# Fitting an antibody to a helix-turn-helix protein

How can antibody loops grip a surface that is partly helix and partly loop? The target, a helix-turn-helix DNA binding domain protein, mixes aromatic and aliphatic side chains with charged groups and exposed backbone. A binder must cover the greasy parts while giving any polar group it buries a partner to replace water.

Target sequence: MTAETEASAYGRAYTRLLGELVEELRRSGNLGRPARRVANARIDGMRRGLLAILQADHFMTEDYAASVILTHAGSYCE

Starting antibody Fv: VH: EVQLVESGGGLVKPGGSLKLSCAASGFTGDFILMSWVRQSPEKRLEWVAEVFDYGGIKYYPDTLTGRFTISRDNAKNTLYLEMTSLRSEDTAMYYCASYRNLRLYWGQGTLVTVSA VL: DIVMTQSPSSLAVSVGEKVTMSCRSSQSLLSSNTQKNDLAWFQQKPGQSPKMLIYWASTRQSGVPDRFTGSGSGTDFTLTISSVQAEDLAVYYCKQHKSQNTFGGGTKLEIK

Predicted complex (target, then binder):
């Protein structure tokens, strides 16, 4: 496995987790209070996972990584 | 097999402009962080700019005056640094760097000399 | 800004000797999200571009000899070369990536 191949695997994991985050965000807008609390916990966990991928794989600062995630998620939420 | 080759350096007078290029090969243009790092004649290293992925979000040190612009041409897999209003303290070797999958790759650098 | 201070600025040792150099940051580099210190060590041999030796303060990059050891946490970090070899002649830099990517001033290692 080359370094390029490994980077593609991390990119696919990031893209999949980002898609899961966006789906959870869409779903949470219709939930009652108990279910919304669970959804919010999942959203926070997914966001932290995305941050960890960027900070670890690229040595990105946390504030830059957060901006990247926000922009990527915003592209889905038109 | 990742390769980074910088070009565009040279001698320029204060107040002038230069655009540096970094041709990248051995990877695709997505999910990659690319940076410019410069080294002064005194051997001090300074991060100058970075951009992630297809170049939508650019990140610069707070201490720079905004005279430098990083960009990518994803079709050519090339990173750019546009420098304007150049000063003598901008004299340095400018390196292109690429971060992916816990690895950091460097080019050999291109020399910029700002002198009257 | 996070200021990175390295010491000593230079040192000279004989082959086989142990070398220790210091990097201190003005703020803690421990990331609450990853539980890792956002600190890397770089080696720059004469005429070459820098190369990453150690990331997350103590993790060796693939291919780096085990005589290189990174340690420390928070604000105080150390690079140790347990038995210096002639090819270790270089300037060593630390760099933080917690906020705004800043480098230390470097420690020049010379071989007697």
């Amino acid at each position: 496995m080359t370094a390029e191949t490994e980077a593609s695997a991390y990119g696919r994991a990031y893209t999949r987790l980002l898609g899961e985050l966006v789906e959870e965000l869409r779903r949470s807008g219709n939930l009652g209070r108990p279910a919304r609390r669970v959804a919010n916990a999942r959203i926070d966990g997914m966001r932290r996972g995305l941050l960890a991928i960027l900070q670890a794989d690229h040595f990105m600062t946390e504030d830059y990584a957060a901006s990247v995630i926000l922009t990527h998620a915003g592209s889905y939420c038109e | 097999e990742v390769q980074l080759v910088e070009s565009g350096g040279g001698l320029v007078k204060p107040g002038g402009s230069l655009k540096l290029s970094c041709a990248a090969s051995g990877f695709t243009g997505d999910f990659i962080l690319m940076s410019w790092v410069r080294q002064s004649p005194e051997k001090r290293l300074e991060w100058v700019a970075e951009v992630f992925d297809y170049g939508g979000i650019k990140y610069y040190p707070d201490t720079l005056t905004g005279r430098f612009t990083i960009s990518r041409d994803n079709a050519k897999n090339t990173l750019y640094l546009e420098m304007t209003s150049l000063r003598s303290e901008d004299t340095a070797m400018y390196y292109c760097a690429s971060y992916r999958n816990l690895r950091l790759y460097w080019g050999q650098g291109t020399l910029v000399t700002v002198s009257a | 800004d996070i200021v990175m201070t390295q010491s000593p600025s230079s040192l000279a040792v004989s082959v086989g000797e142990k070398v220790t150099m210091s990097c201190r940051s003005s703020q803690s580099l421990l990331s609450s999200n990853t539980q890792k210190n956002d600190l890397a060590w770089f080696q720059q041999k004469p005429g070459q571009s820098p190369k990453m030796l150690i990331y997350w303060a103590s993790t060796r990059q693939s291919g780096v000899p085990d005589r290189f050891t990174g340690s420390g946490s928070g604000t105080d970090f150390t690079l140790t070369i347990s038995s210096v070899q002639a090819e270790d002649l270089a300037v060593y830099y630390c760099k933080q990536h917690k906020s705004q990517n800043t480098f230390g001033g470097g420690t020049k290692l010379e071989i007697k």

All structures and outcomes here come from computation, not measurement. Residues are numbered sequentially along each chain, without an antibody numbering scheme. Each mutant is built on and compared with the reference, the best design so far.

## Heavy-chain F52V + light-chain H97Q

Problem: What follows from a smaller side chain in CDR-H2 and an amide in CDR-L3?

Solution: The pair is expected to hurt binding. Heavy-chain Phe52 lies against target Leu54, His58, Met60, Tyr64, Val68 and His72, whereas valine keeps only the Val68 packing and a backbone hydrogen bond to Tyr64. Light-chain Gln97 still touches target Phe59 but loses histidine's hydrogen bond to its backbone. Either loss could be responsible.

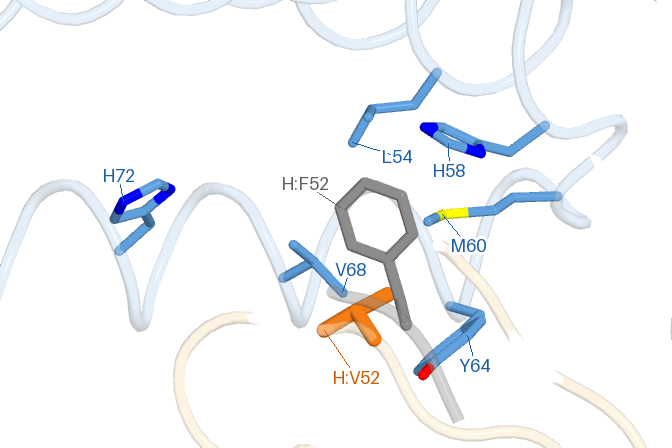
Heavy-chain F52V near target Leu54, Met60, Tyr64 and Val68, with the old side chain gray, the new one orange and target residues blue. The close-ups each come from a single predicted structure, whose polar contacts are dashed; some don't hold up in repeat predictions, and the text doesn't count them.

## Heavy-chain G26A + Y59D

Problem: How does the antibody fare with an added methyl in CDR-H1 and an acid in CDR-H2?

Solution: Little change is expected. Heavy-chain position 26 hardly engages the target either way. Heavy-chain Asp59 gives up tyrosine's hydrogen bonds to target Thr61 and Asp63 but still packs against Tyr64. The pose shifts, and new contacts from heavy-chain Leu33 may compensate.

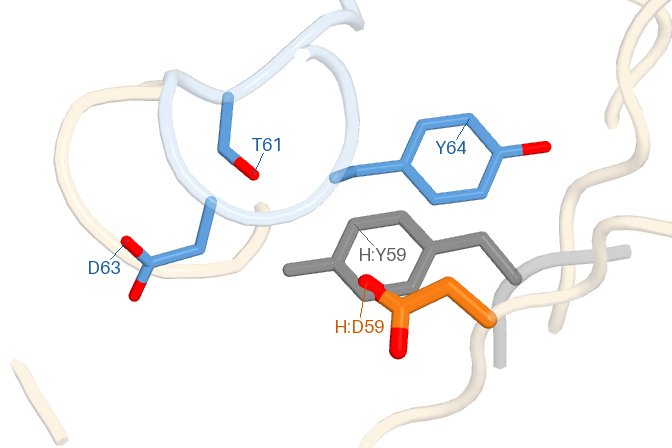
Heavy-chain Y59D with target Thr61, Asp63 and Tyr64.

## Heavy-chain L33I + Y99I

Problem: What do isoleucines in CDR-H1 and CDR-H3 do?

Solution: They are expected to make no real difference. Heavy-chain Ile33 keeps target His58 and adds Met60, while heavy-chain Ile99 covers His58 and Phe59 as tyrosine does. That packing apparently needs no ring.

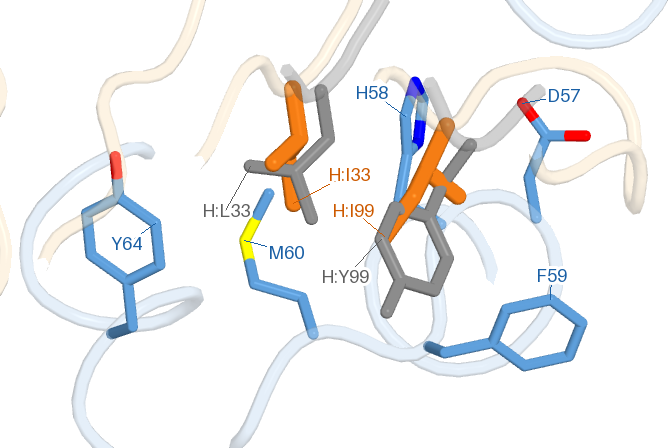
Heavy-chain L33I + Y99I beside target His58, Phe59 and Met60.

## Heavy-chain L102R + light-chain K36R

Problem: What is the effect of arginines in CDR-H3 and CDR-L1?

Solution: This mutant is expected to help binding and becomes the reference. Heavy-chain Arg102 retains leucine's backbone bond with target Asp57 and its packing on Phe59, then adds packing on Ala56 and Asp57 and a hydrogen bond to Tyr10. A long hydrocarbon stem with a polar tip plausibly suits this mixed surface. Light-chain residue 36 has no stable contact, although an indirect contribution remains possible: light-chain Ser31 gains a hydrogen bond to target Gln55.

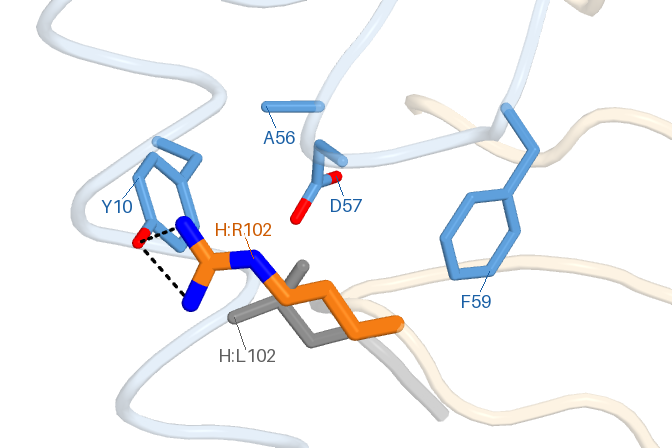
Heavy-chain L102R among target Tyr10, Ala56, Asp57 and Phe59.

## Heavy-chain R102Y + light-chain S31L

Problem: What happens with a ring in CDR-H3 and a greasy side chain in CDR-L1?

Solution: These mutations are expected to hurt badly. The reference's hydrogen bonds from heavy-chain Arg102 to target Tyr10 and from light-chain Ser31 to Gln55 are both at stake. The mutant cannot be placed reliably on the target, so its contacts offer no explanation.

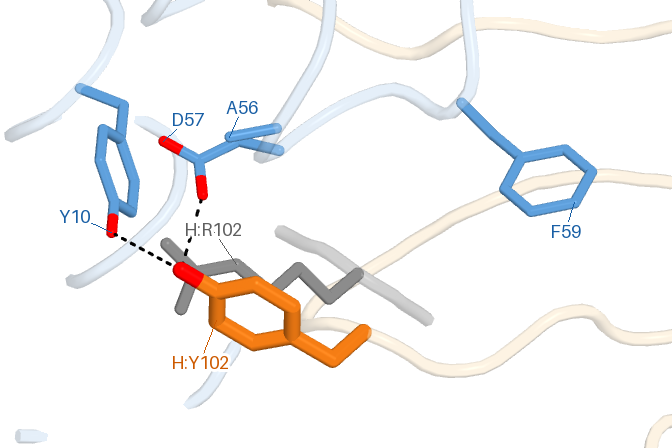
Heavy-chain R102Y with target Tyr10, Ala56, Asp57 and Phe59.

## Heavy-chain R102M + light-chain N33G

Problem: How do methionine in CDR-H3 and glycine in CDR-L1 compare with the reference?

Solution: Together they are expected to hurt. Heavy-chain Met102 preserves packing on target Ala56 and Phe59 and the backbone bond with Asp57, but loses the Tyr10 hydrogen bond. Light-chain Gly33 forfeits asparagine's bonds to target Gln55 and the Arg48 backbone. New bonds elsewhere, to target Glu62 and Asp63, apparently fail to compensate.

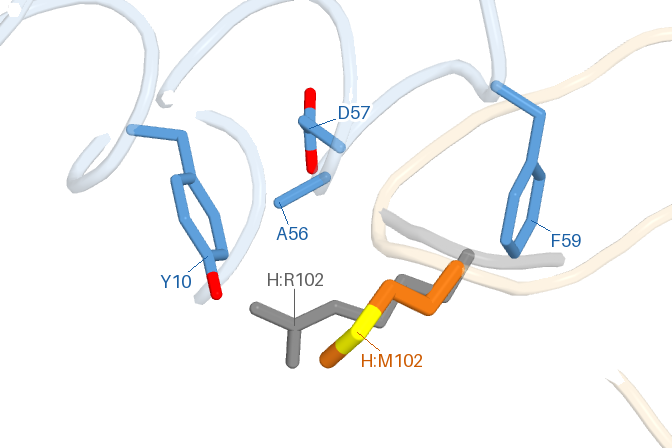
Heavy-chain R102M beside target Tyr10, Ala56, Asp57 and Phe59.

## Heavy-chain T28H + Y54P

Problem: What comes of histidine in CDR-H1 and proline in CDR-H2?

Solution: The combination is expected to help, and it becomes the reference. Heavy-chain Pro54 packs on target His72, as tyrosine does, and adds a backbone hydrogen bond to it. Proline may hold the loop in a suitable shape. Heavy-chain residue 28 only grazes target Glu4 before and after, but its contribution is not tested separately.

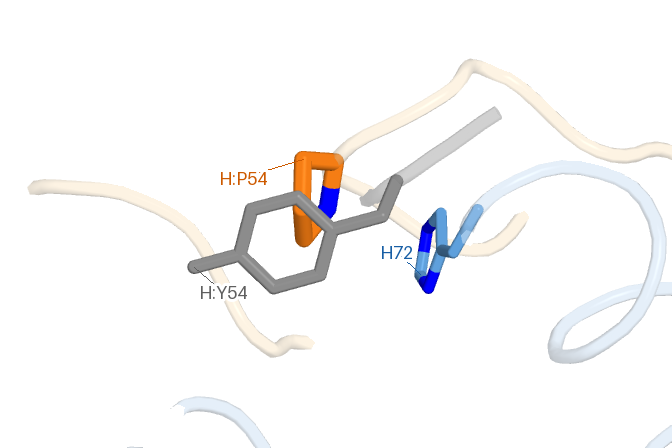
Heavy-chain Y54P next to target His72.

## Heavy-chain F31G + F52Y

Problem: What if CDR-H1 loses a ring while CDR-H2 gains a hydroxyl?

Solution: Binding is expected to stay about level. Heavy-chain Tyr52 keeps phenylalanine's contacts except target Leu54. Heavy-chain Gly31, however, abandons broad packing that includes target Tyr10, Tyr14 and Leu54. Small gains elsewhere do not clearly explain why that loss is tolerated.

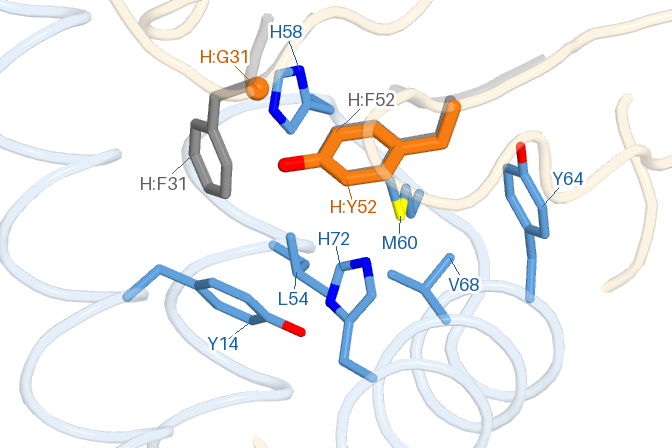
Heavy-chain F31G + F52Y near target Tyr14, Leu54, His58 and Met60.

## Heavy-chain F27V + Y99W

Problem: What does shrinking a CDR-H1 residue and enlarging one in CDR-H3 do?

Solution: It is expected neither to help nor to hurt. Heavy-chain Phe27 only brushes target Thr5, so valine has little to lose. Heavy-chain Trp99 keeps target Phe59 but drops His58, suggesting that extra bulk buys nothing here.

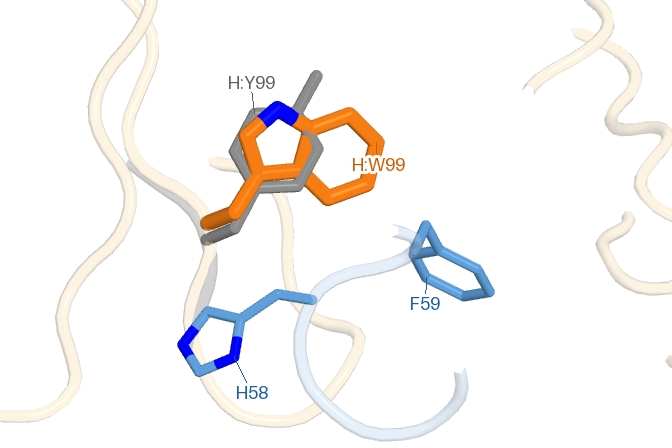
Heavy-chain Y99W with target His58 and Phe59.

## Heavy-chain E50D + Y99Q

Problem: How does a shorter acid in CDR-H2 fare alongside an amide in CDR-H3?

Solution: This pair is expected to help and is carried into the reference. Heavy-chain Asp50 packs on target Tyr64 just as glutamate does. Heavy-chain Gln99 loses His58 but keeps Phe59 and hydrogen-bonds to its backbone, which tyrosine, isoleucine and tryptophan do not. Heavy-chain Arg102 also gains a bond to the target Ala56 backbone. Satisfying exposed backbone may explain the gain, even though light-chain Asn33 loses its hydrogen bonds; neither mutation is isolated.

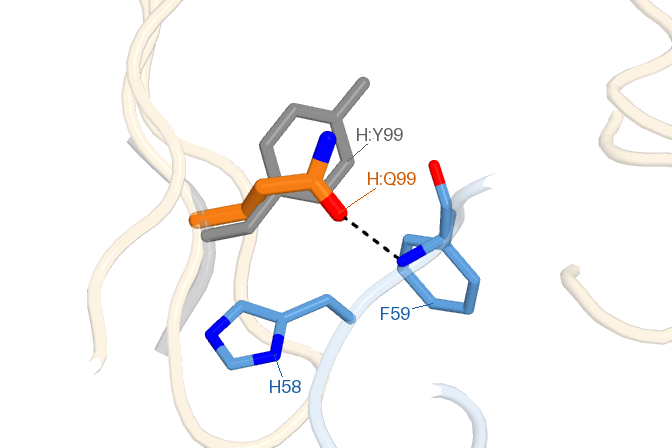
Heavy-chain Y99Q beside target His58 and Phe59.

## Heavy-chain P54S + R100F

Problem: What follows from serine in CDR-H2 and phenylalanine in CDR-H3?

Solution: The mutant is expected to hurt binding. Heavy-chain Ser54 loses proline's packing and backbone bond with target His72, while heavy-chain Phe100, like arginine, only skims the target. The bonds from heavy-chain Gln99 and Arg102 to the backbone of target Phe59 and Ala56 also vanish, so the damage may span both loops.

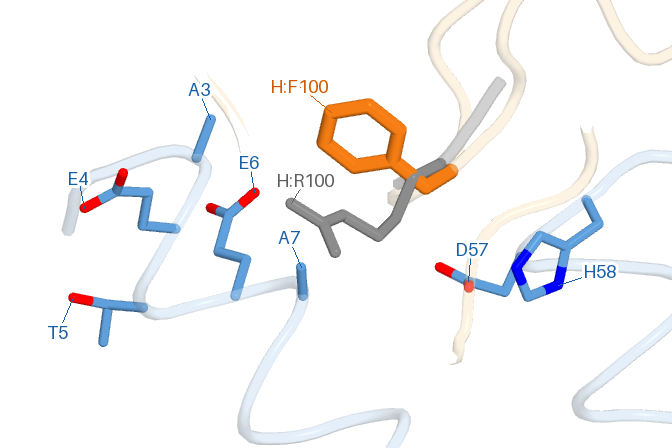
Heavy-chain R100F near target Glu4, Ala7, Asp57 and His58.

## Heavy-chain N101G + light-chain N33G

Problem: What happens when asparagines in CDR-H3 and CDR-L1 become glycines?

Solution: No appreciable change is expected. Light-chain Asn33 is only loosely engaged in this reference, so removing it plausibly costs little. Heavy-chain Gly101 loses backbone hydrogen bonding to target Asp57, and the contacts do not show why this goes unpenalized.

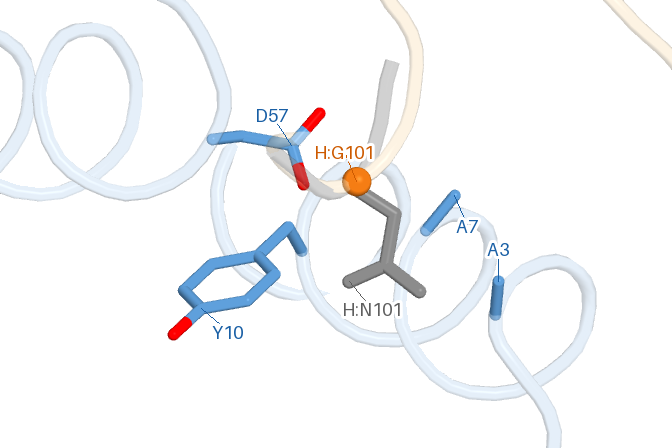
Heavy-chain N101G with target Ala7, Tyr10 and Asp57.

## Heavy-chain Y59T + light-chain S99T

Problem: How do threonines in CDR-H2 and CDR-L3 perform?

Solution: Their effect is expected to be neutral. Heavy-chain Thr59 loses tyrosine's packing and hydrogen bond with target Thr61 but retains Tyr64. Light-chain residue 99 stays at the fringe of Thr61.

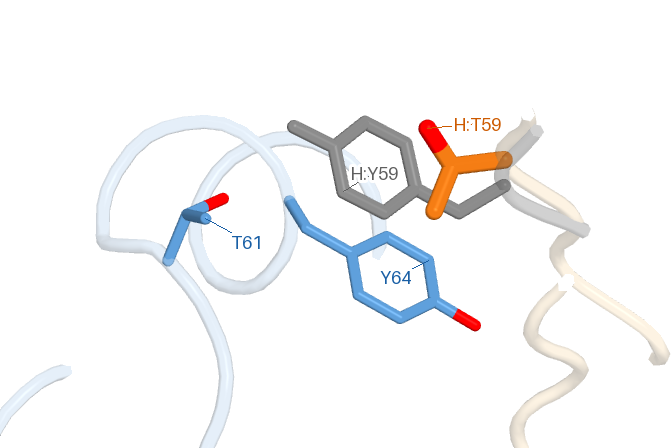
Heavy-chain Y59T beside target Thr61 and Tyr64.

## Heavy-chain Y59F + light-chain K98Q

Problem: What results from removing a CDR-H2 hydroxyl and a CDR-L3 charge?

Solution: The mutant is expected to match the reference. Heavy-chain Phe59 keeps only target Tyr64, and light-chain residue 98 remains marginal. Aspartate, threonine and phenylalanine at heavy-chain position 59 all suggest that its Thr61 bond is dispensable.

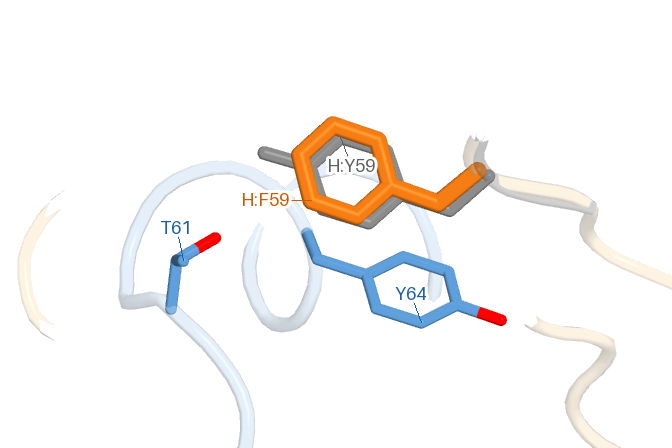
Heavy-chain Y59F next to target Thr61 and Tyr64.

## Heavy-chain F52H + light-chain H97K

Problem: What do a polar ring in CDR-H2 and lysine in CDR-L3 bring?

Solution: Binding is expected to remain much the same. Heavy-chain His52 keeps target Met60 and Val68 but loses Leu54, His58 and His72. Light-chain Lys97 trades packing on Phe59 and Met60 for packing on His58 and hydrogen bonds to the backbone of Gln55, Asp57 and Met60. These changes may cancel.

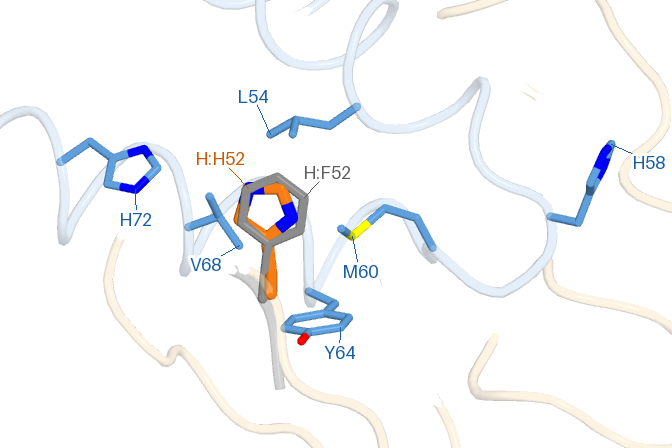
Heavy-chain F52H among target Leu54, His58, Met60, Val68 and His72.

## Heavy-chain F31L + K58Y

Problem: What is the effect of leucine in CDR-H1 and tyrosine in CDR-H2?

Solution: They are expected to hurt. Of phenylalanine's broad contacts, heavy-chain Leu31 retains just target Tyr14 and the backbone bond to His58. Heavy-chain Tyr58 loses lysine's faint touch on target Tyr64. Lost packing alone is a doubtful explanation, because the earlier Gly31 mutant loses more and holds level. The cause remains unresolved.

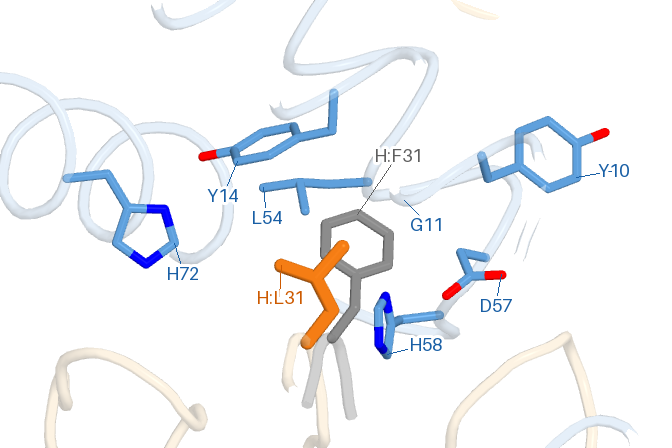
Heavy-chain F31L near target Tyr10, Tyr14, Leu54 and His58.

## What this target wants

The best design carries heavy-chain T28H + E50D + Y54P + Y99Q + L102R and light-chain K36R. Together they are expected to help greatly relative to the start, and the modelled interface is confident.

Final sequence: VH: EVQLVESGGGLVKPGGSLKLSCAASGFHGDFILMSWVRQSPEKRLEWVADVFDPGGIKYYPDTLTGRFTISRDNAKNTLYLEMTSLRSEDTAMYYCASQRNRRLYWGQGTLVTVSA VL: DIVMTQSPSSLAVSVGEKVTMSCRSSQSLLSSNTQRNDLAWFQQKPGQSPKMLIYWASTRQSGVPDRFTGSGSGTDFTLTISSVQAEDLAVYYCKQHKSQNTFGGGTKLEIK

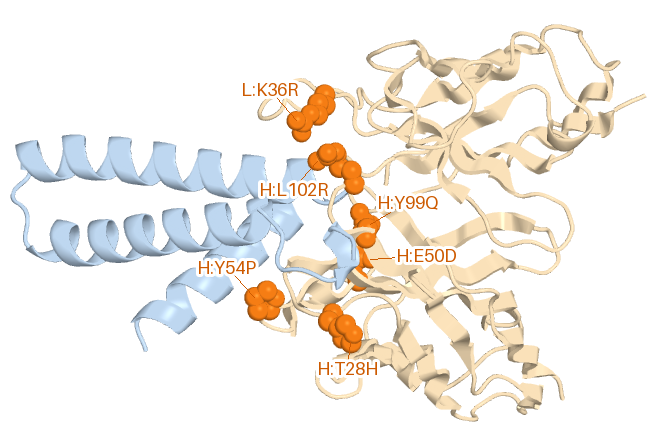
The final complex, with the target pale blue, the binder pale orange and side chains that differ from the start as orange spheres.

The predictions favor a binder that surrounds target Ala56 through Met60, combining packing with hydrogen bonds to backbone. Heavy-chain Arg102 supplies a long stem and a polar tip that reaches target Tyr10, and heavy-chain Gln99 supplies an amide for the Phe59 backbone. Light-chain Met52, Tyr55, Trp56 and His97 enclose the Phe59 ring.

In CDR-H2, they favor a ring at heavy-chain position 52 over target Met60 and Val68, and proline at 54 beside His72. Heavy-chain Asp50 and Ile57 pack against target Tyr64. Heavy-chain Phe31 covers target Tyr10 and Tyr14 and is worth keeping, although the evidence is mixed. Heavy-chain positions 27, 59 and 101 appear tolerant.

The predictions caution against tyrosine or methionine at heavy-chain position 102, valine at 52, serine at 54 and leucine at 31. Each appears only with a second mutation, so these warnings apply most firmly to the pairs.